# Mutating a nanobody against bacterial ketosteroid isomerase

The target, ketosteroid isomerase: MDKHTAILKKAYYAMNVRDVDTALSMMHPEVCWSNGTEGGYVQGVTNVRDYWAKQWSIIDPDVEPLQFTNEGNGKITVDVRQVIRDMHENVVSDDTLKHVFLMKDGLIASMEVHKHGN

The starting nanobody: EVQLLESGGGEVQPGGSLRLSCAASGFTFSNYRMSWYRQAPGKQREWVSIISRSGGAKYAESVKGRFTISRDNAKNTLYLQMSSLRAEDTAVYYCARLGPFGRAGRISSIDYWGQGTLVTVKP

Here is the predicted structure of the unmutated complex.
Amino acid sequence: MDKHTAILKKAYYAMNVRDVDTALSMMHPEVCWSNGTEGGYVQGVTNVRDYWAKQWSIIDPDVEPLQFTNEGNGKITVDVRQVIRDMHENVVSDDTLKHVFLMKDGLIASMEVHKHGN
Amino acid sequence: EVQLLESGGGEVQPGGSLRLSCAASGFTFSNYRMSWYRQAPGKQREWVSIISRSGGAKYAESVKGRFTISRDNAKNTLYLQMSSLRAEDTAVYYCARLGPFGRAGRISSIDYWGQGTLVTVKP
Repeated sequence: MDKHTAILKKAYYAMNVRDVDTALSMMHPEVCWSNGTEGGYVQGVTNVRDYWAKQWSIIDPDVEPLQFTNEGNGKITVDVRQVIRDMHENVVSDDTLKHVFLMKDGLIASMEVHKHGN
Repeated sequence: EVQLLESGGGEVQPGGSLRLSCAASGFTFSNYRMSWYRQAPGKQREWVSIISRSGGAKYAESVKGRFTISRDNAKNTLYLQMSSLRAEDTAVYYCARLGPFGRAGRISSIDYWGQGTLVTVKP
């Protein structure tokens, strides 16, 4: 398993168990992170922390990495299953998506969200 | 080491009440969704209730209105308040932690189980 894939697996686990400090430690301080709620991007780990805190106050997402594709030059595409629950354990969506990561010096430099369709 | 330690089981008359507790250690309790399951003699283990990280709850139809799941994140403790108990509620009750991708009522979603506490509803 290549080292960038191993880092991303650890990051997904940390995010899904709300271990924010571990998840952010995997990112460049100036990371560019896709804003799935409002569109656009969130810049920097401090702003990613705030983005997640706000998100988790209204929804309860869990994101399962299904397959990692190393595209070369630090680019890794991850097929994911995203299940979003409201604060009352009701599933409000259950979708497949792509996350496209750019890895730089062993850290996440950016993450983009692409829809699979269906 | 993850530990889930149930207590509060015992014998009770029909219509009675019991409160089960599950003391959790070895992990950040507030970050996990938690469940109660039960297993009656000769039956498969069945889902009873689930509680979200924030305290929202869902129940199996057979216990809805009689059982209340709750959590105290400051004390790392999960509770099940049982009332209006019936003979069919006799079972070993298990505290269960859902893994990060877990779903309510899906037993394969449980990544850690307690040892169980016996509840007996006498005739």

The site on the target joined a helical patch (Tyr12, Tyr13, Asn16, Val17) to strands carrying Asp60, Asp62, Glu64, Pro65 and Arg85, with Arg18, Met87 and Glu89 in loops. All structures and outcomes were computed rather than measured, so each binding effect is a prediction. Numbering is sequential along each chain, not by an antibody scheme. Every mutation was made in the binder, on the best design so far, called the baseline.

1. The first candidate combined Asn31→Asp in CDR1 with Gly102→Lys in CDR3. Asn31 lay against target Val17 and Arg18, hydrogen-bonding to the Val17 backbone, while the Gly102 backbone bonded to target Arg85. Predicted affinity sank far below the baseline. No reliable pose emerged, though a lysine beside target Arg85 could have been repelled.

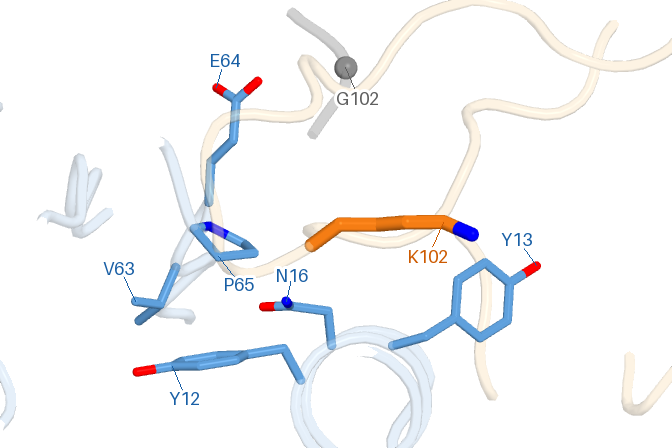
Gly102→Lys laid onto the earlier pose near target Tyr13, Asn16 and Glu64, with the old residue gray, the new orange and the target's blue. Dashes in these pictures mark polar contacts in a single prediction; the discussion ignores those that don't recur across predictions.

2. Arg53→Ser and Lys58→Arg both fell in CDR2. Arg53 formed salt bridges with target Asp60 and Asp62 and bonded to the Asn16 backbone; Lys58 touched target Glu89 and Asn90. The modelled complex bound far less tightly than the baseline. Its geometry was uncertain, but serine cannot supply those salt bridges, a likely cost.

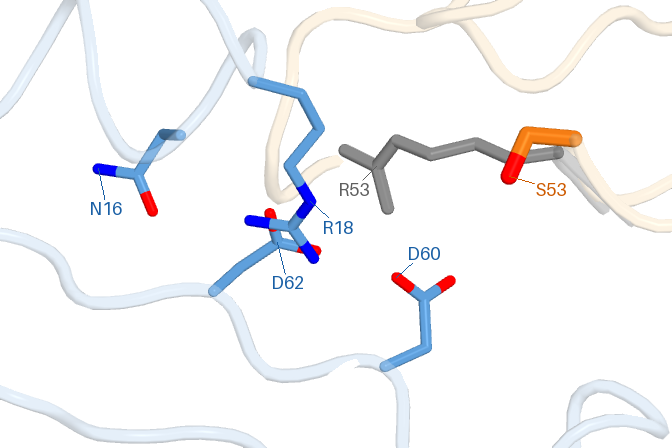
Arg53→Ser laid onto the earlier pose, with target Asn16, Arg18, Asp60 and Asp62.

3. Next came Ser52→Arg and Arg103→Thr. Ser52 rested on target Glu89, and Arg103 sat near the like-charged target Arg81. With both mutations, the complex was predicted to be less stable. There was no dependable pose to show which was responsible.

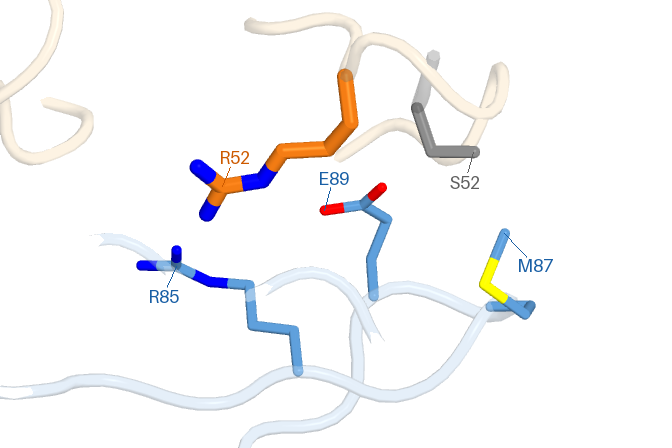
Ser52→Arg with target Arg85, Met87 and Glu89.

4. Tyr32→Phe and Ile50→Ser altered residues that leaned on target Val17 and Glu89, respectively. The candidate came out far behind the baseline in the prediction and could not be placed with confidence. Losing the tyrosine hydroxyl or the isoleucine's bulk may have unsettled the binding loops.

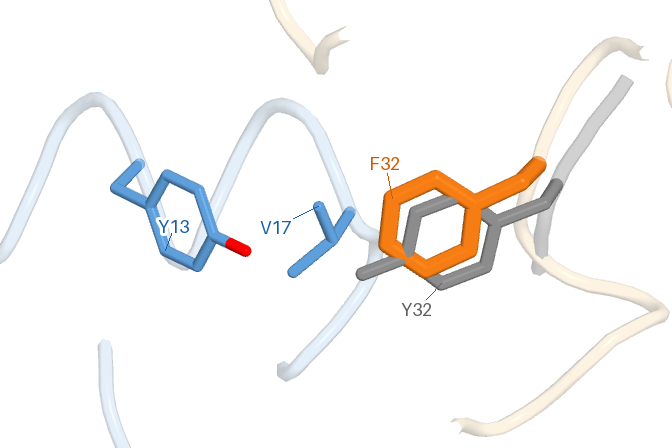
Tyr32→Phe with target Tyr13 and Val17.

5. Ser52→Arg was paired with Ser54→Arg. Ser52 touched target Glu89, while Ser54 only grazed target Met87. Predicted affinity rose, and this became the baseline. In a shifted pose, Arg52 lay against target Arg85 and Glu89, while Arg54 packed and hydrogen-bonded with target Met87 and Glu89. Binder Arg33 lost its salt bridge to Glu89, but binder Gly56, Arg97 and Phe101 gained contacts with target Glu89, Tyr13 and Tyr12, respectively. A fuller grip on the target loop probably outweighed the loss.

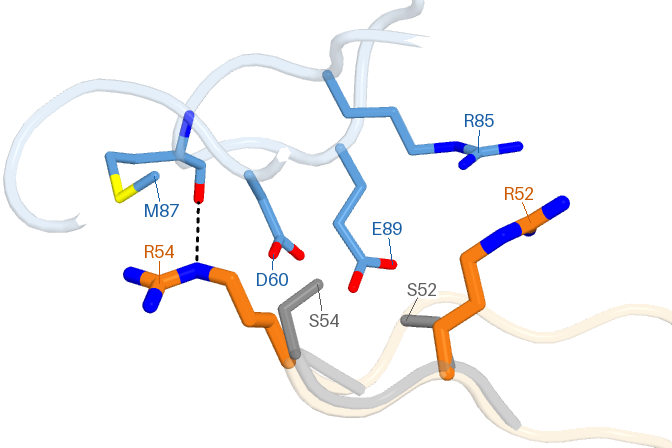
Ser52→Arg and Ser54→Arg with target Asp60, Arg85, Met87 and Glu89, the old binder laid onto the new pose.

6. Asn31→Leu came with Phe101→Tyr. Asn31 still bonded to the target's Val17 backbone, and Phe101 nestled among target Tyr12, Tyr13, Asn16, Glu64 and Pro65. The modelled complex bound far less tightly than the baseline. Tyr101 added a hydrogen bond to the target's Tyr13 backbone, but Leu31 touched only target Arg18. Leucine's side chain cannot hydrogen-bond, which plausibly contributed.

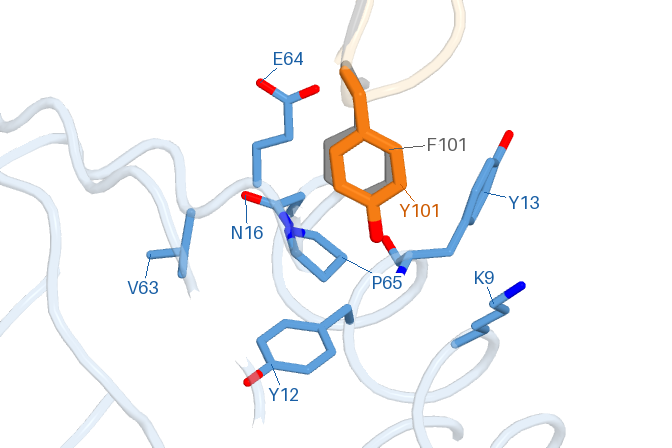
Phe101→Tyr with target Tyr12, Tyr13, Asn16, Glu64 and Pro65.

7. Arg52→Ser and Arg54→Met replaced the arginines lying across target Arg85, Met87 and Glu89. With these changes, the complex was expected to be less stable. Ser52 touched Glu89 and Met54 touched Met87, but the hydrogen bonds from position 54 vanished, and the pose shifted to restore binder Arg33's salt bridge. Packing alone apparently did not replace the arginine pair.

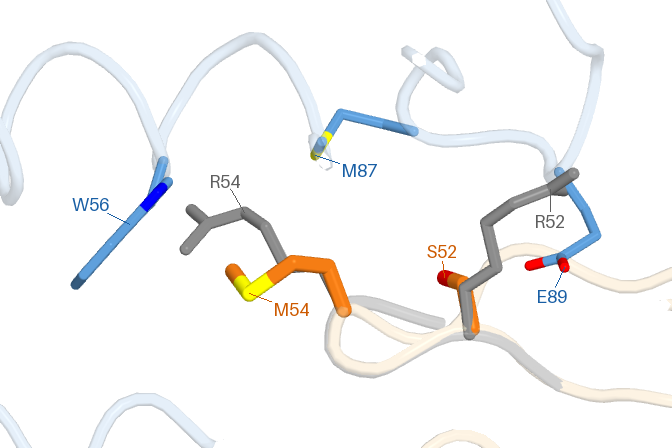
Arg54→Met and Arg52→Ser with target Trp56, Met87 and Glu89, the old binder laid onto the new pose.

8. This candidate carried Gly56→His and Ile107→Leu. The Gly56 backbone bonded to target Glu89; Ile107 had no lasting target contact. It came out ahead in the prediction and became the baseline. His56 kept the backbone bond and added packing against Glu89, Leu107 stayed off the interface, and binder Arg97 lost its bond to target Tyr13. The extra packing may have helped, though neither mutation was tried alone.

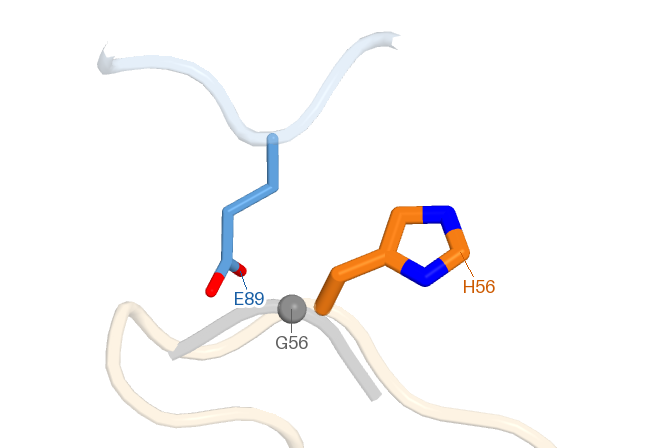
Gly56→His with target Glu89.

9. Phe101→Tyr was combined with Ser108→Asp. Phe101 sat between the target's helix and strand, while Ser108 made no consistent contact. Predicted affinity stayed about level, and the baseline was kept. Tyr101 hydrogen-bonded to target Asn16 and the Tyr13 backbone, and Asp108 remained unengaged. The new bonds perhaps just offset lost packing against the helix.

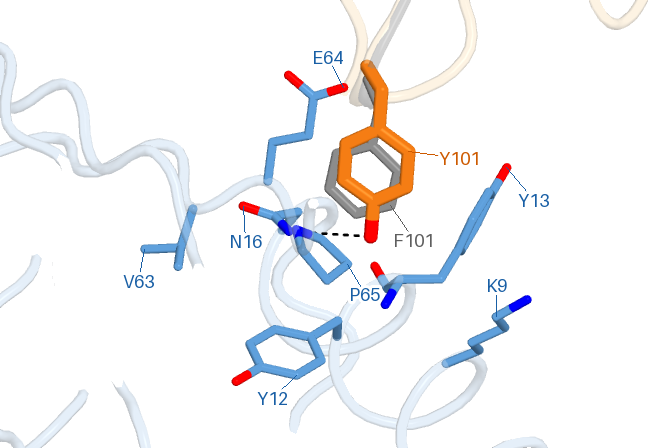
Phe101→Tyr with target Tyr13, Asn16, Glu64 and Pro65.

10. Arg52→Tyr came with Asp111→Asn. In this baseline, Arg52 lay on target Arg85 and formed a salt bridge with target Asp62, and Asp111 hydrogen-bonded to target Tyr13. The modelled complex bound far less tightly. Tyr52 packed against target Arg85 and Glu89 without a salt bridge, and Asn111 merely brushed Tyr13. Either lost polar interaction could explain the drop.

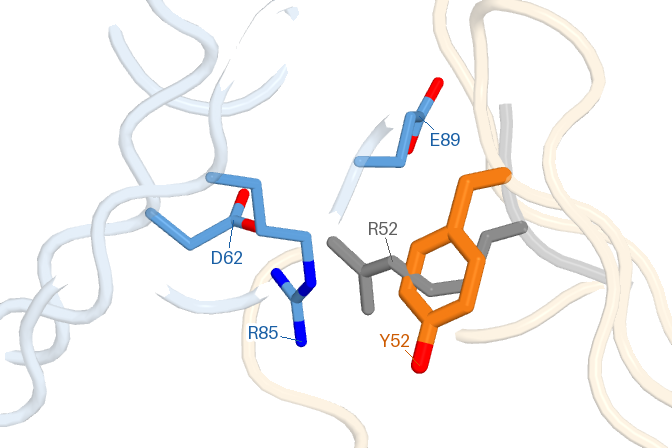
Arg52→Tyr with target Asp62, Arg85 and Glu89.

11. Arg52→Leu and Phe101→Arg changed the partner of target Asp62 and the ring beside target Tyr12 and Pro65. With both, the complex was predicted to be much less stable. No trustworthy pose resulted; removing a salt bridge and putting a charge where a ring had packed were both plausible penalties.

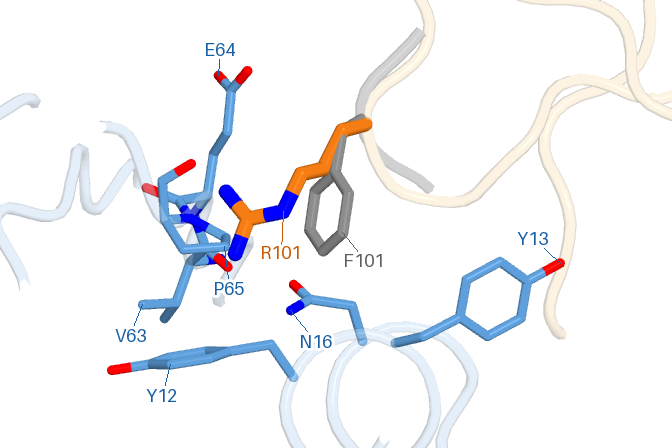
Phe101→Arg laid onto the earlier pose, with target Tyr12, Tyr13, Glu64 and Pro65.

12. Arg52→Ser, Phe101→Leu and Arg103→Glu were made together. Arg52 paired with target Asp62, Phe101 lay against the helical patch, and Arg103 was near target Arg81. The candidate fell far behind the baseline in the prediction, with no clear pose. Any relief of repulsion at position 103 was presumably outweighed by the other changes.

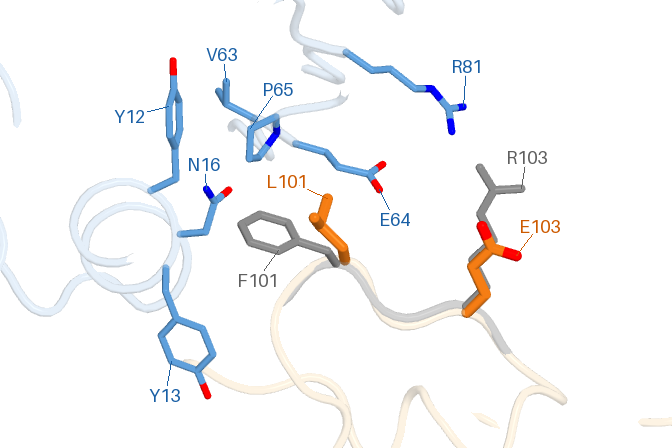
Phe101→Leu and Arg103→Glu laid onto the earlier pose, with target Tyr13, Pro65 and Arg81.

13. His56→Gly, Leu98→Asp and Phe101→Tyr formed the next candidate. His56 contacted target Glu89, Leu98 had no regular target partner, and Phe101 occupied its helix-and-strand site. Predicted affinity rose, making this the baseline. Tyr101 bonded to target Asn16 and the Tyr13 backbone while packing against Tyr13, Glu64 and Pro65. Gly56 hardly reached Glu89, and Asp98 made no persistent contact. Binder Arg53 gained a bond to the target's Asn16 backbone, and Arg52 traded target Asp62 for Glu89. Since Tyr101 had appeared before without a gain, its partner mutations may have helped indirectly; the contacts did not settle this.

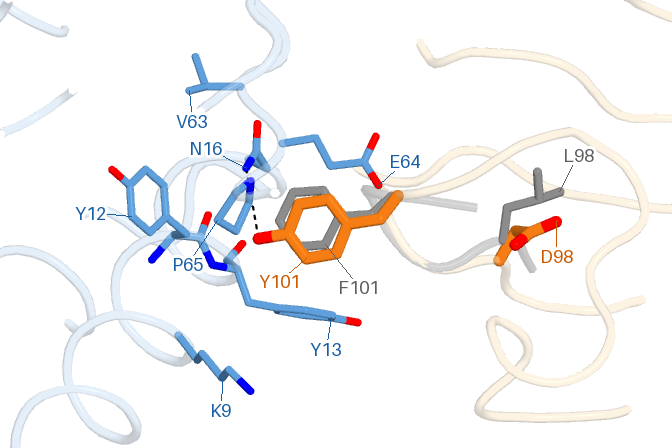
Phe101→Tyr and Leu98→Asp with target Tyr13, Asn16, Glu64 and Pro65.

14. Asn31→His and Arg52→Trp replaced the residues bonding to the target's Val17 backbone and Glu89 carboxylate. The modelled complex bound far less tightly than the baseline. His31 preserved the asparagine's contacts, whereas Trp52 rested on target Arg85 and Glu89 without a salt bridge. That made position 52 the likelier cause.

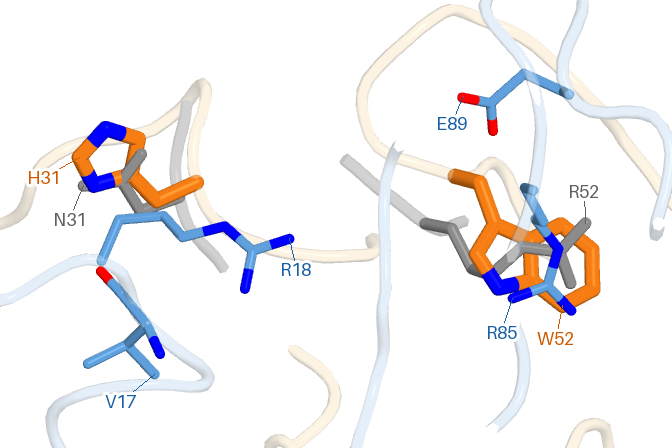
Asn31→His and Arg52→Trp with target Val17, Arg18, Arg85 and Glu89.

15. Asn31→Tyr, Arg52→Lys and Arg53→Tyr changed the partners of target Val17, Glu89 and the Asp60–Asp62 pair, respectively. With all three, the complex was expected to be far less stable. The pose was unresolved, but leaving the aspartates without a positive partner probably hurt.

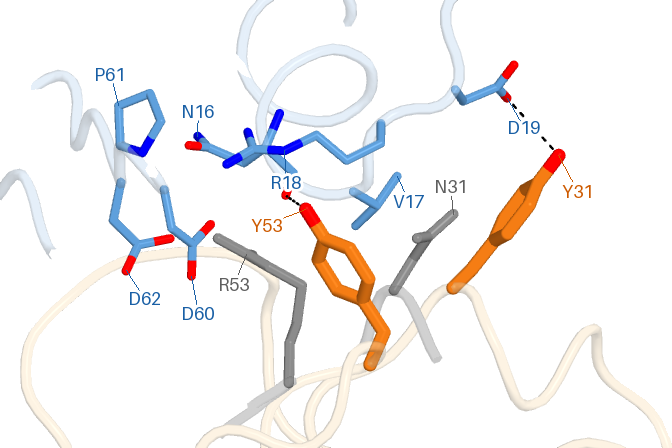
Arg53→Tyr and Asn31→Tyr with target Val17, Arg18, Asp60 and Asp62.

16. Arg52→Ser, Arg54→Ser and Tyr101→Phe restored starting residues. The arginines held the target's Glu89 loop, and Tyr101 bonded to target Tyr13 and Asn16. The candidate came out far behind the baseline in the prediction. In a shifted pose, Ser52 touched target Glu89, Ser54 bonded to the target's Met87 backbone, and Phe101 packed without hydrogen bonds. Binder Gly55 and Asp111 lost their bonds to target Glu89 and Tyr13, suggesting that both ends of the interface had loosened.

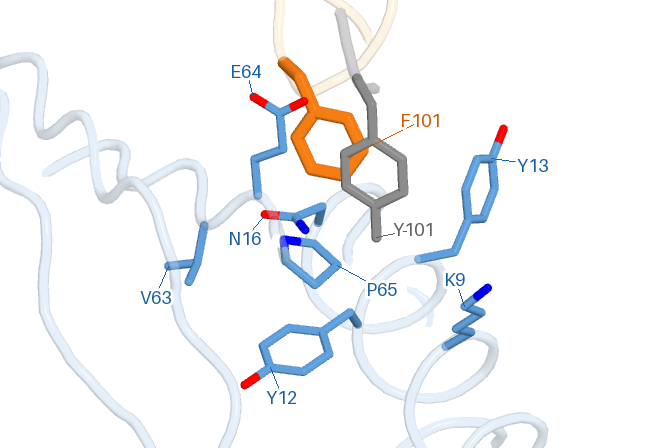
Tyr101→Phe with target Tyr13, Asn16, Val63, Glu64 and Pro65.

The best design was candidate 13, carrying Ser52→Arg, Ser54→Arg, Leu98→Asp, Phe101→Tyr and Ile107→Leu. It had a confidently modelled interface and was predicted to bind far better than the start.

Its sequence: EVQLLESGGGEVQPGGSLRLSCAASGFTFSNYRMSWYRQAPGKQREWVSIIRRRGGAKYAESVKGRFTISRDNAKNTLYLQMSSLRAEDTAVYYCARDGPYGRAGRLSSIDYWGQGTLVTVKP

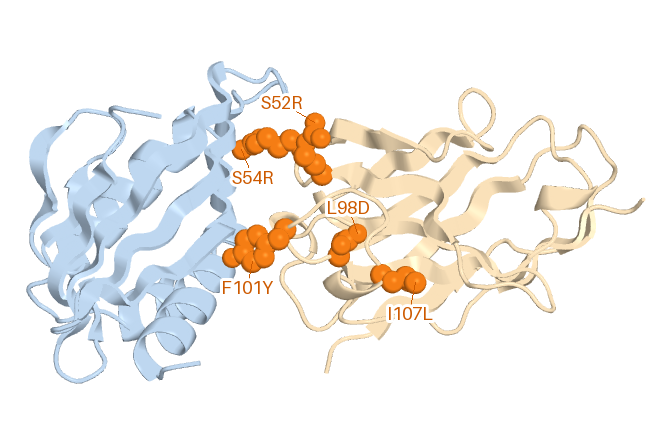
The final complex, with the target pale blue, the binder pale orange and side chains differing from the start as orange spheres.

For this target, the predictions favored a positively charged CDR2: Arg53 facing target Asp60 and Asp62, Arg52 within reach of a carboxylate, and Arg54 along target Met87 and Glu89, backed by main-chain bonds from binder positions 54 and 55. Against the helix, they favored an aromatic ring at binder position 101, with tyrosine adding hydrogen bonds. The best design also kept Asn31 bonded to the target's Val17 backbone, Tyr32 and Pro100 packed against that valine, and Asp111 bonded to target Tyr13. The predictions disfavored combinations that neutralized the CDR2 arginines, removed the ring at 101 or replaced Asn31. Because mutations always came in groups, each single-position preference remains an inference.